Scientist: Let's start from the surface the binder covers: one face of mRNA interferase RelE/StbE from Bacillota, made of helices and neighbouring strands. The binder is a nanobody, and both chains are numbered sequentially from their first residue, not by an antibody scheme.
Target sequence: MKKTHKIIIEKKAAKFLASQPPEQQKRLARAISQLPEGNVIPLKGYKSLYRLRVGDYRIIFTIKENELLILVLSIGNRGDVYKKL
Starting binder sequence: QVQLQESGGGLVQPGGSLRLSCAASGSFISPFFMGWYRQAPGKQREQVATIFSDGDIEYADSVKGRFTISRDNAKNTVYLQMNSLKPEDTAVYYCNAGVRISPNRPELSWGQGTQVTVSS

Predicted complex (target, then binder):
């Protein structure tokens, strides 16, 4: 039996994905599909916020374990991803 | 698992209009965006118009007021109404969609493109 999280792409992240060229969309979608695995660290000061690194990209997501759910909240380059958090 | 089919491209004179359609087919749970890109010869592909699941719409500055994106949810189809066309609008127009195809898997899909030519 394989434990998998439902993955929801929130609007801010969807807007960023839609703005990216095809190769980067594919790369980001693949990394998102593998969550919560990958180059992930918890964000200080937040109980359930995490950051996934994909090259120069940062993906901010949260995990709701009670629902086996991951919400992808924002995507951006390095420092930019935190500006509207 | 998602196929996108564009239609409606063609040759038109400056000042003319065209309407592009993009029909999504295949197995998916829900879209989180659908929209249009274009690529002119020797240029990078650029976002033209995108509609999001909540109905929000974004346009490139160069097309605002001339192009209108709309969606028919019953047909999983988006349209791009292009008015007041200019030679600089000449490009291959691509449909792009982000959808959730299974609980843990997003998919970004592209159509094969449709040529729009505005000849002076």
């Amino acid at each position: 039996m394989k434990k998998t999280h439902k993955i929801i792409i929130e609007k801010k992240a969807a807007k960023f994905l839609a703005s990216q060229p095809p190769e980067q969309q594919k790369r980001l979608a693949r990394a998102i599909s593998q969550l919560p695995e990958g180059n992930v660290i918890p964000l200080k000061g937040y109980k359930s916020l995490y950051r996934l690194r994909v090259g120069d990209y940062r993906i901010i997501f949260t995990i709701k374990e009670n629902e086996l759910l991951i919400l992808v909240l924002s995507i951006g380059n390095r420092g930019d991803v935190y500006k509207k958090l | 698992q998602v196929q996108l089919q564009e239609s409606g491209g063609g040759l038109v004179q400056p000042g003319g209009s065209l309407r592009l359609s993009c029909a999504a087919s295949g197995s998916f749970i829900s879209p989180f965006f659908m929209g249009w890109y274009r690529q002119a010869p020797g240029k990078q592909r650029e976002q033209v118009a995108t509609i999001f699941s909540d109905g929000d719409i974004e346009y490139a500055d160069s097309v605002k007021g001339r192009f209108t994106i709309s969606r028919d949810n019953a047909k999983n189809t988006v349209y791009l109404q292009m008015n007041s066309l200019k030679p600089e609008d000449t490009a291959v127009y691509y449909c792009n969609a982000g959808v959730r195809i299974s609980p843990n898997r997003p998919e970004l899909s592209w159509g094969q493109g449709t040529q729009v030519t505005v000849s002076s």
What does that face offer?

Colleague: Greasy patches ringed by positive charge. The target's I7, I9, A14, L17, A18, A29 and I32 are the hydrophobic part; its K6, K11 and K15 carry the charge; its Q25 and S33 are polar. The starting binder lays F32 and F33 from CDR1 on the greasy part, points D54, D56 and E58 from CDR2 at the lysines, and covers the rest with CDR3. Bear in mind that nothing here is measured: the structures are computer predictions, and each effect is judged from the interface they show.

Scientist: Trial 1 makes two changes to the parent, which for now is the starting design: D to N at position 54 and L to E at position 108. D54 pairs with the target's K11 through a salt bridge, and L108, in CDR3, rests on Q25 and A29. Quick sanity check: gain, loss, or wash?

Colleague: Loss, and a large one by prediction, so the parent stays. The model can't settle on a placement for the variant, so there are no new contacts to read. The pair removes one negative charge near a lysine and puts another on a greasy contact; either could plausibly hurt, and this trial can't separate them.

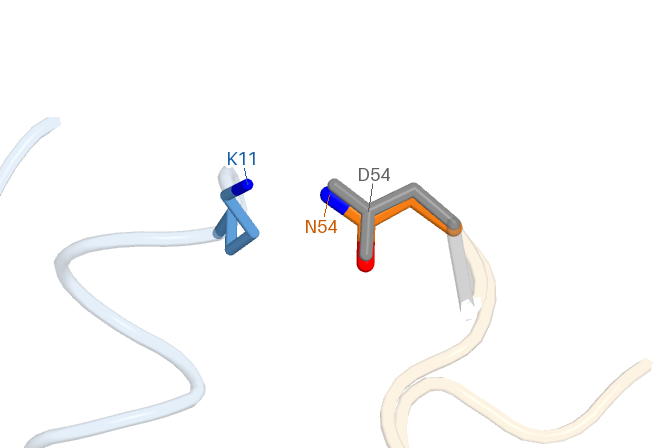
D to N at position 54, laid onto the parent's pose, with the old side chain gray, the new one orange and the target's K11 blue. These views use one predicted model apiece and draw its polar contacts as dashes; the text goes by what most predictions agree on, which may be fewer bonds.

Scientist: Trial 2 is P to V at position 106. That CDR3 proline sits against the target's I32 and S33. Is the change harmful or helpful?

Colleague: Harmful, apparently: the predicted drop is large, and the parent is kept. No trustworthy pose emerges for V106. Valine is also small and greasy, so the contacts don't explain the size of the loss.

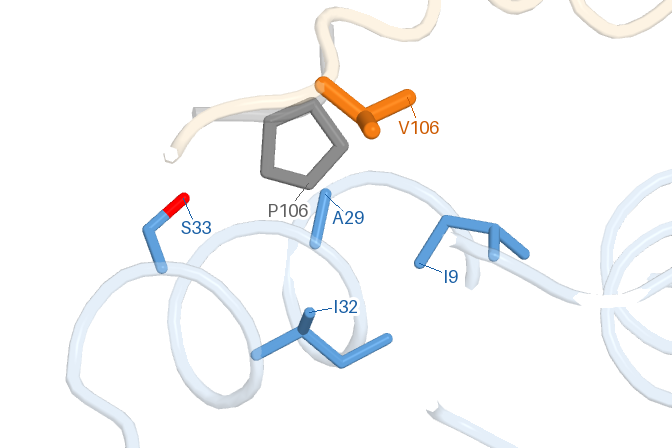
P to V at position 106, laid onto the parent's pose, with the target's I9, A29, I32 and S33.

Scientist: Trial 3 is R to Q at position 105, next door in CDR3. R105 only grazes the target's S33. Would it be possible for you to tell me how binding shifts, if at all?

Colleague: It shifts sharply downward in the prediction, so R105 stays. The variant's pose is too uncertain to show what Q105 touches. The change removes a positive charge, but so slight a contact doesn't account for so big an effect.

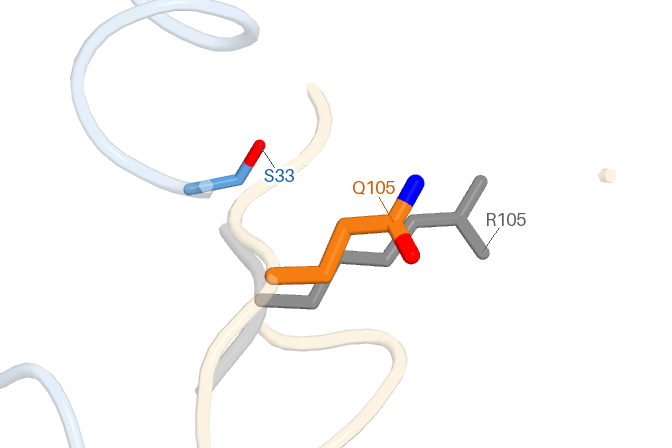
R to Q at position 105, with the target's S33.

Scientist: Trial 4 pairs D to W at position 56 with P to T at position 106. D56, in CDR2, forms salt bridges with the target's K11 and K15; P106 covers I32 and S33. Could this cost the binder some of its grip?

Colleague: Yes, the modelled grip loosens greatly, and neither change is carried forward. Again there is no dependable pose. Tryptophan can't replace aspartate's charge beside two lysines, which may contribute, but the share of each change is unknown.

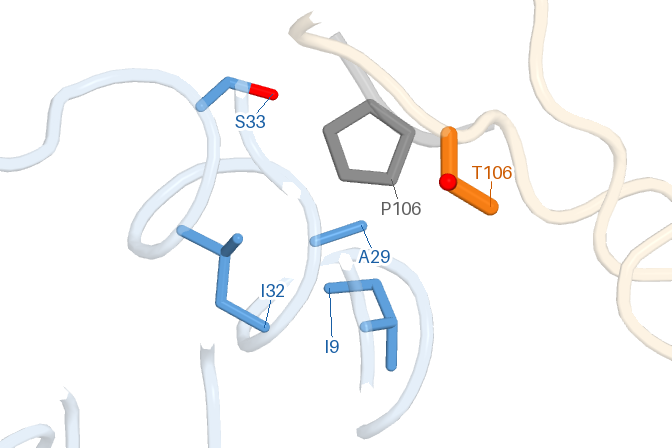
P to T at position 106, laid onto the parent's pose, with the target's I9, A29, I32 and S33.

Scientist: Trial 5 is N to T at position 96, at the start of CDR3. N96 hydrogen-bonds to the target's Q25. Should I expect a boost?

Colleague: No, expect a decline, a plain one rather than a collapse. The parent keeps N96. The model doesn't place T96 reliably. Threonine is polar too, but smaller and without asparagine's amide, so it may not replace the bond to Q25.

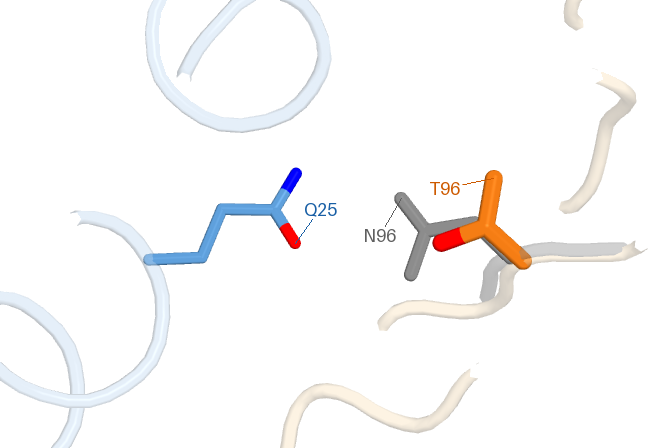
N to T at position 96, with the target's Q25.

Scientist: Trial 6 is L to E at position 108 by itself. L108 lies on the target's Q25 and A29. Does this leave affinity intact?

Colleague: No, predicted affinity drops, and by a lot; L108 remains. No pose can be relied on here either. A charged side chain probably suits a greasy contact badly. This also informs trial 1: the glutamate alone is enough for a large loss, while the effect of N54 stays unknown.

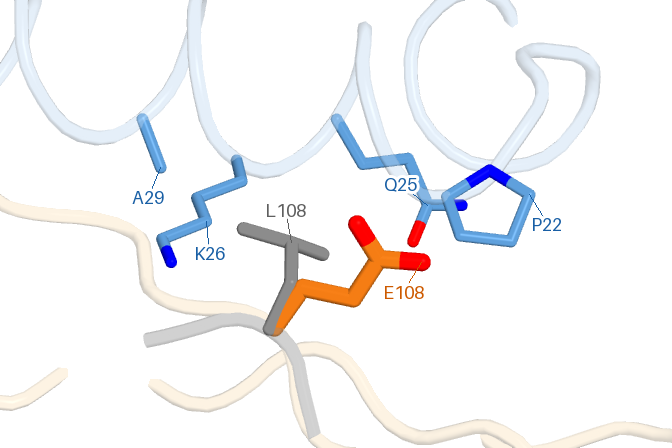
L to E at position 108, laid onto the parent's pose, with the target's P22, Q25, K26 and A29.

Scientist: Trial 7 combines F to S at position 33 with R to E at position 105. F33, in CDR1, sits on the target's L17 and A18, and R105 just brushes S33. Quick sanity check: gain, loss, or wash?

Colleague: Loss, again a large one in the computed ranking, and the parent is unchanged. The variant has no well-defined pose. Serine is small and polar, so it likely gives up greasy cover over L17 and A18, but the reversed charge at 105 comes with it and the two can't be untangled.

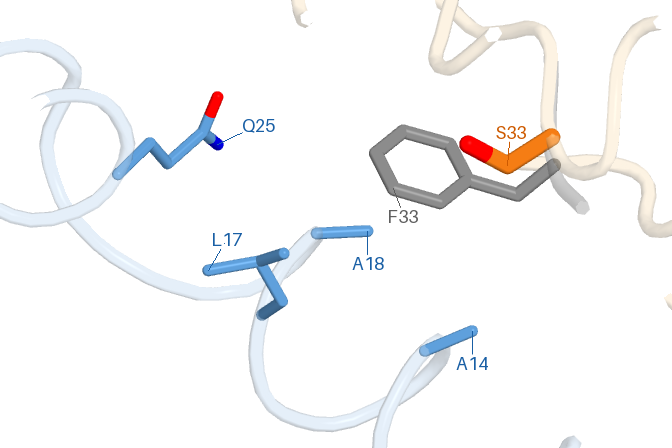
F to S at position 33, with the target's A14, L17, A18 and Q25.

Scientist: Trial 8 is F to W at position 32. This CDR1 phenylalanine touches the target's I9, A14 and L17. Harmful or helpful?

Colleague: Neither, apparently; the prediction puts it level with the parent, which stays as it was. W32 keeps I9 but loses A14 and L17, and neighbouring F33 also lets go of L17. Tryptophan's large aromatic surface may offset those losses.

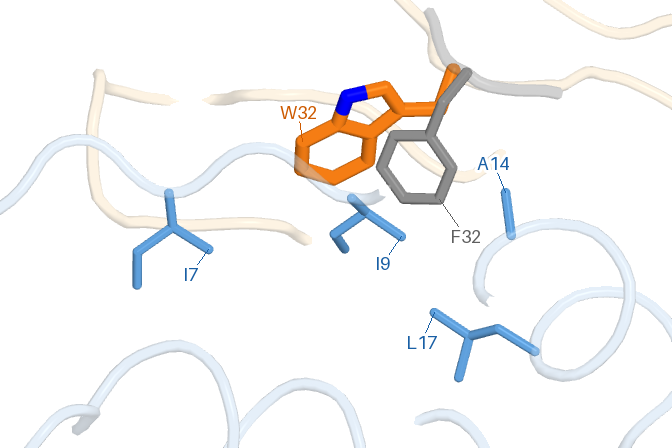
F to W at position 32, with the target's I7, I9, A14 and L17.

Scientist: Trial 9 is F to L at position 52, in CDR2. F52 leans on the target's A14 and K15. How does binding shift, if at all?

Colleague: It shifts upward, a plain predicted improvement, so L52 joins the parent. L52 now touches K11 instead, P106 picks up I9, and N104 drops I7. Leucine is smaller but still greasy, which may let the loops settle differently; the contact list, with gains and losses, doesn't settle the matter.

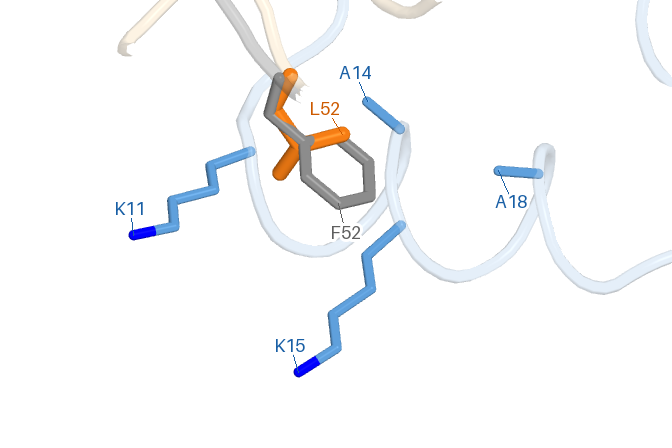
F to L at position 52, with the target's K11, A14, K15 and A18.

Scientist: Trial 10 is E to L at position 58, also in CDR2. E58 both packs against the target's K15 and forms a salt bridge with it. Could the change cost some grip?

Colleague: Yes, the grip is expected to loosen, plainly though not drastically, and E58 stays. L58 still lies along K15, but the salt bridge is gone, and F32 loses A14. Leucine has no charge to offer the lysine, which is the likely reason.

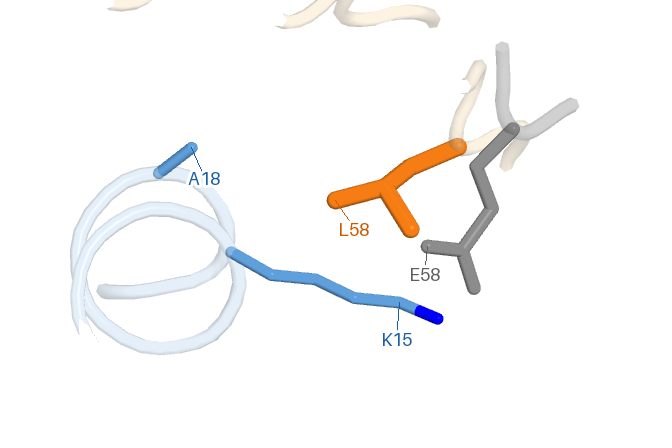
E to L at position 58, with the target's K15 and A18.

Scientist: Trial 11 is R to F at position 100, in CDR3. R100 scarcely contacts the target's I7 and I8, and in the starting design it lies near K6, which has the same charge. Should I expect a boost?

Colleague: Yes, a boost is likely, a plain one, and F100 becomes part of the parent. F100 packs against I7 and I9, N104 regains I7, and P106 reaches A29. In exchange, F32 loses A14, R45 loses P22, and D54 keeps only its salt bridge to K11. An uncharged aromatic probably suits two isoleucines better than an arginine near a lysine.

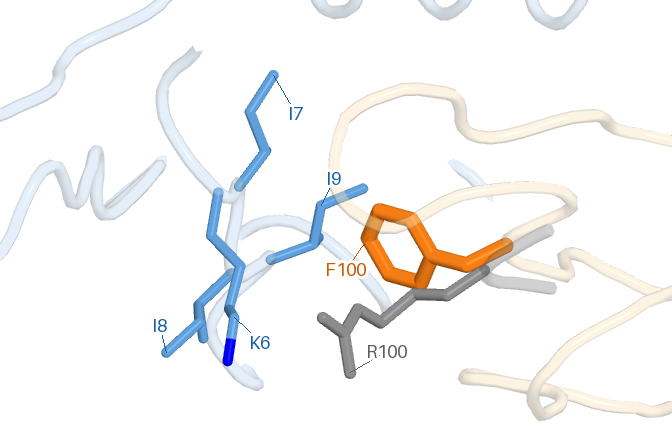
R to F at position 100, with the target's K6, I7, I8 and I9.

Scientist: Trial 12 is F to D at position 32. In the current parent, F32 covers the target's I9 and L17. Does affinity stay intact?

Colleague: No, computed affinity drops heavily, and F32 is retained. The model offers no believable pose. A negative charge facing isoleucine and leucine is a likely culprit, whereas the aromatic tryptophan of trial 8 was tolerated.

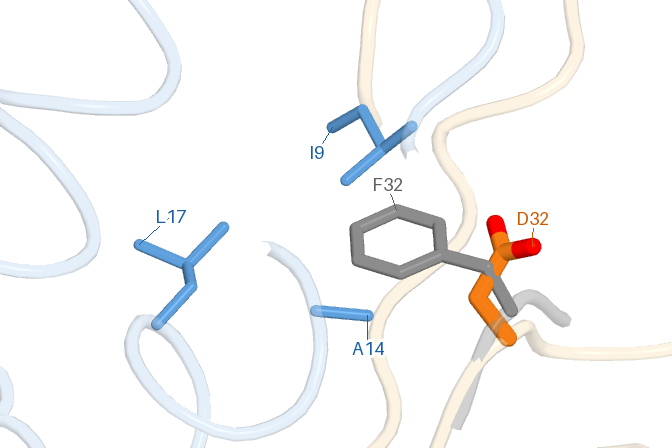
F to D at position 32, with the target's I9, A14 and L17.

Scientist: Trial 13 is N to D at position 96, where asparagine bonds to the target's Q25. Gain, loss, or wash?

Colleague: Loss, and a large one as modelled, so N96 stays. D96 makes only faint contact with A18 and Q25. Elsewhere F33 loses L17, and Y37 loses both its packing on A18 and its hydrogen bond to that residue's backbone. The change swaps a neutral amide for a negative charge, which may not suit Q25.

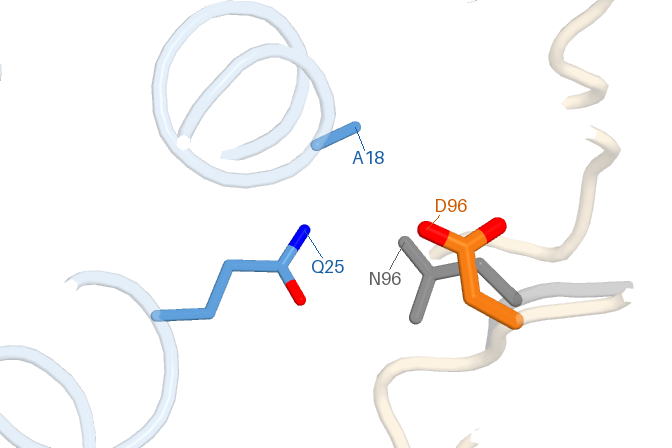
N to D at position 96, with the target's A18 and Q25.

Scientist: Trial 14 is E to W at position 58, the glutamate that packs on and pairs with the target's K15. Harmful or helpful?

Colleague: Neither, apparently: the prediction shows no real difference, and the parent keeps E58. W58 still packs against K15 without the salt bridge, and Q47 gains S19. Tryptophan's broad surface may compensate for the lost charge in a way leucine's smaller one did not.

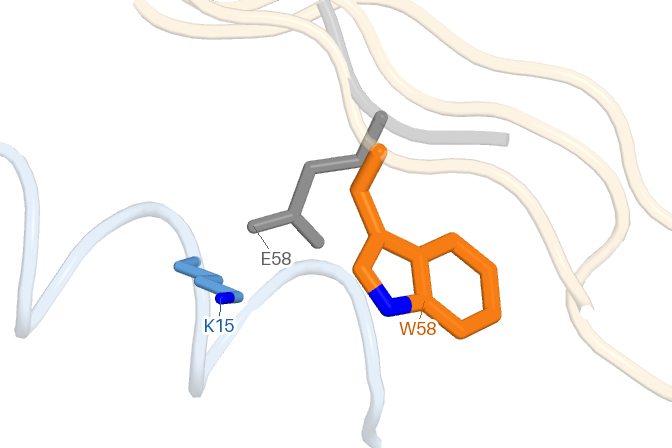
E to W at position 58, with the target's K15.

Scientist: Trial 15 is L to Q at position 108. In this parent L108 touches only the target's Q25. How does binding shift?

Colleague: It shifts far downward by prediction, and L108 stays. Q108 has no pose worth interpreting. Glutamine is uncharged, so charge can't be the whole story at this position; polarity itself may be unwelcome.

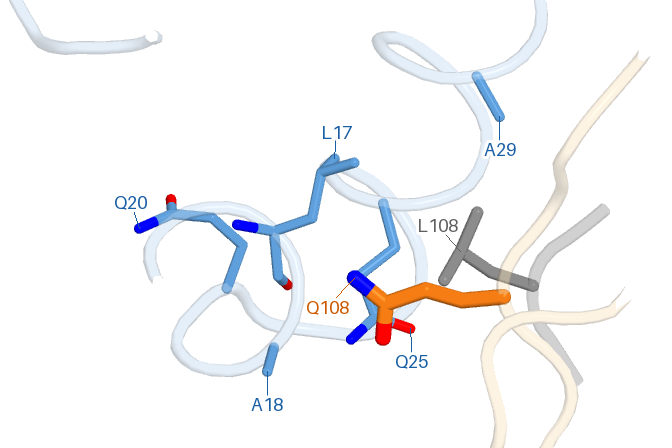
L to Q at position 108, laid onto the parent's pose, with the target's L17, A18, Q20, Q25 and A29.

Scientist: Trial 16 is P to Y at position 106, where proline now meets the target's I9, A29, I32 and S33. Could that cost grip?

Colleague: Yes, the predicted grip loosens severely, so P106 remains. The model can't fix a pose. Tyrosine is much bulkier than proline and may crowd the spot, though the small valine of trial 2 also lost, so size can't explain everything.

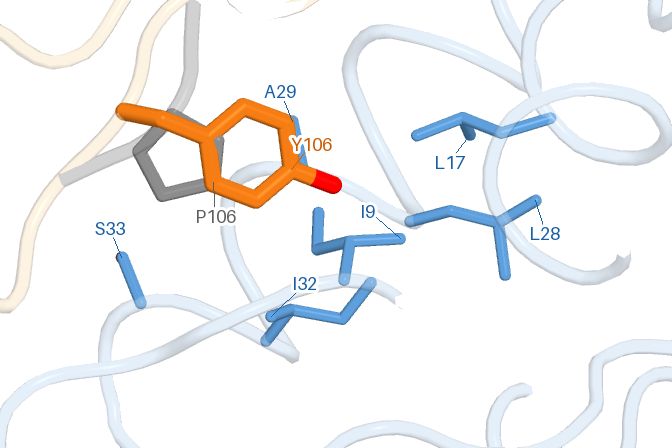
P to Y at position 106, with the target's I9, L17, L28, A29, I32 and S33.

Scientist: Trial 17 is F to Y at position 32, over the target's I9 and L17. Should I expect a boost?

Colleague: No, expect a decline, a plain one, with F32 kept. Y32 holds both contacts and L108 gains A29, but F33 loses L17. Tyrosine's added hydroxyl is polar, which may sit poorly against a greasy patch.

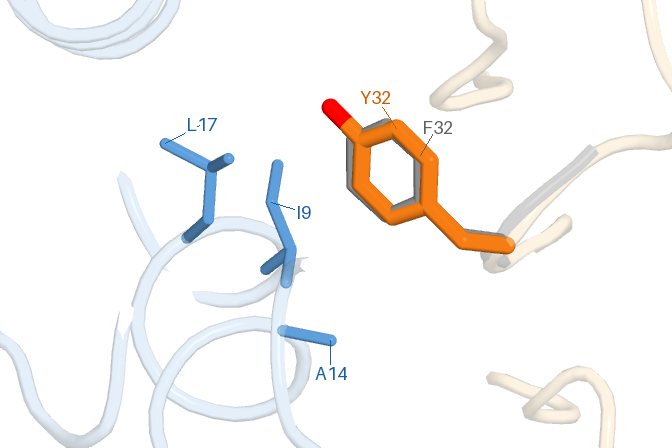
F to Y at position 32, with the target's I9, A14 and L17.

Scientist: Trial 18 joins D to Y at position 54 with P to R at position 106. D54 has its salt bridge with the target's K11; P106 touches I9, A29, I32 and S33. Does affinity survive intact?

Colleague: No, modelled affinity falls steeply, and both changes are dropped. No stable pose is predicted. One change removes a charge partner for K11 and the other sets a large charged residue on a mostly greasy patch; their shares can't be divided.

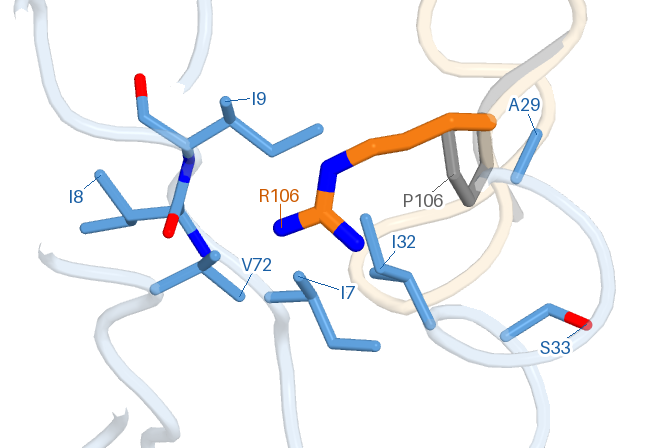
P to R at position 106, laid onto the parent's pose, with the target's I7, I8, I9, A29, I32, S33 and V72.

Scientist: Trial 19 makes two changes in CDR3: P to V at position 106 and L to P at position 108. P106 has the same four contacts as before, and L108 touches the target's Q25. Gain, loss, or wash?

Colleague: Gain, a plain one in the predictions, and both changes enter the parent. V106 keeps I9, A29 and I32, and its own backbone now hydrogen-bonds to S33. P108 covers Q25 and K26. F32 regains A14, R45 regains P22, and Q47 gains S19, while N104 loses I7. Both new side chains are uncharged and nonpolar, which probably suits this patch. Valine at 106 lost badly in trial 2, but L52, F100 and P108 were all absent then, so what rescues it is unknown.

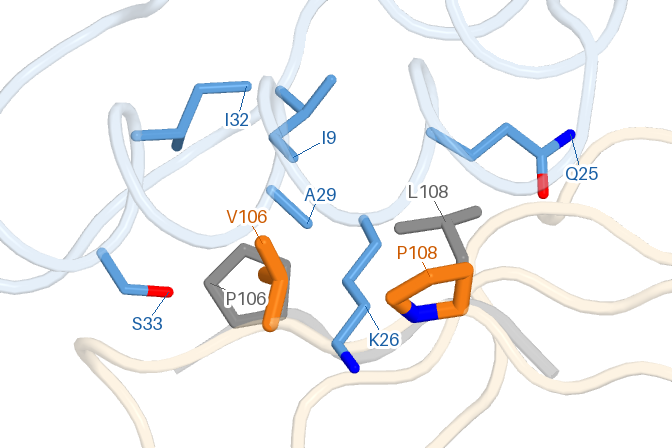
P to V at position 106 and L to P at position 108, with the target's I9, Q25, K26, A29, I32 and S33.

Scientist: So which design is the overall best?

Colleague: This last parent, which carries L52, F100, V106 and P108 and is predicted to be far better than the start. Whether it really binds is unknown.
Final binder sequence: QVQLQESGGGLVQPGGSLRLSCAASGSFISPFFMGWYRQAPGKQREQVATILSDGDIEYADSVKGRFTISRDNAKNTVYLQMNSLKPEDTAVYYCNAGVFISPNRVEPSWGQGTQVTVSS

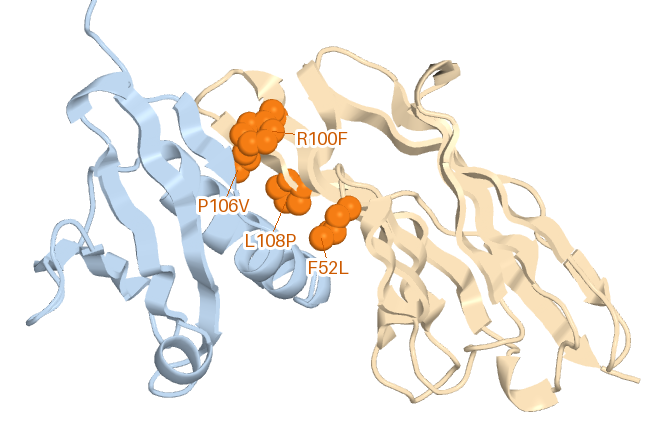
The whole final complex, with the target pale blue, the binder pale orange, and the side chains that differ from the start as orange spheres.

Scientist: What does this target want from a binder, then?

Colleague: The predictions favor greasy side chains over its hydrophobic patch. Position 32 wants a nonpolar aromatic: phenylalanine or tryptophan, not tyrosine, and least of all aspartate. F33 probably belongs there too, though it was only changed together with R105. Position 100 favors phenylalanine over arginine, and position 52 leucine over phenylalanine.

Scientist: And around the lysines?

Colleague: Acids are the natural partners for K11 and K15. At position 58, glutamate or tryptophan is preferred to leucine. D56 keeps salt bridges to both lysines in the final model, but it and D54 were only ever changed alongside other residues, so their own worth is unproven.

Scientist: That leaves the rest of CDR3.

Colleague: Keep asparagine at 96 for Q25; threonine and aspartate both fare worse. Avoid glutamate and glutamine at 108, where leucine or, with V106, proline does better. Position 106 is touchy: tyrosine fails alone, threonine and arginine fail in pairs, and valine succeeds only in the later setting. Leave R105 alone too, even though its contacts don't say why.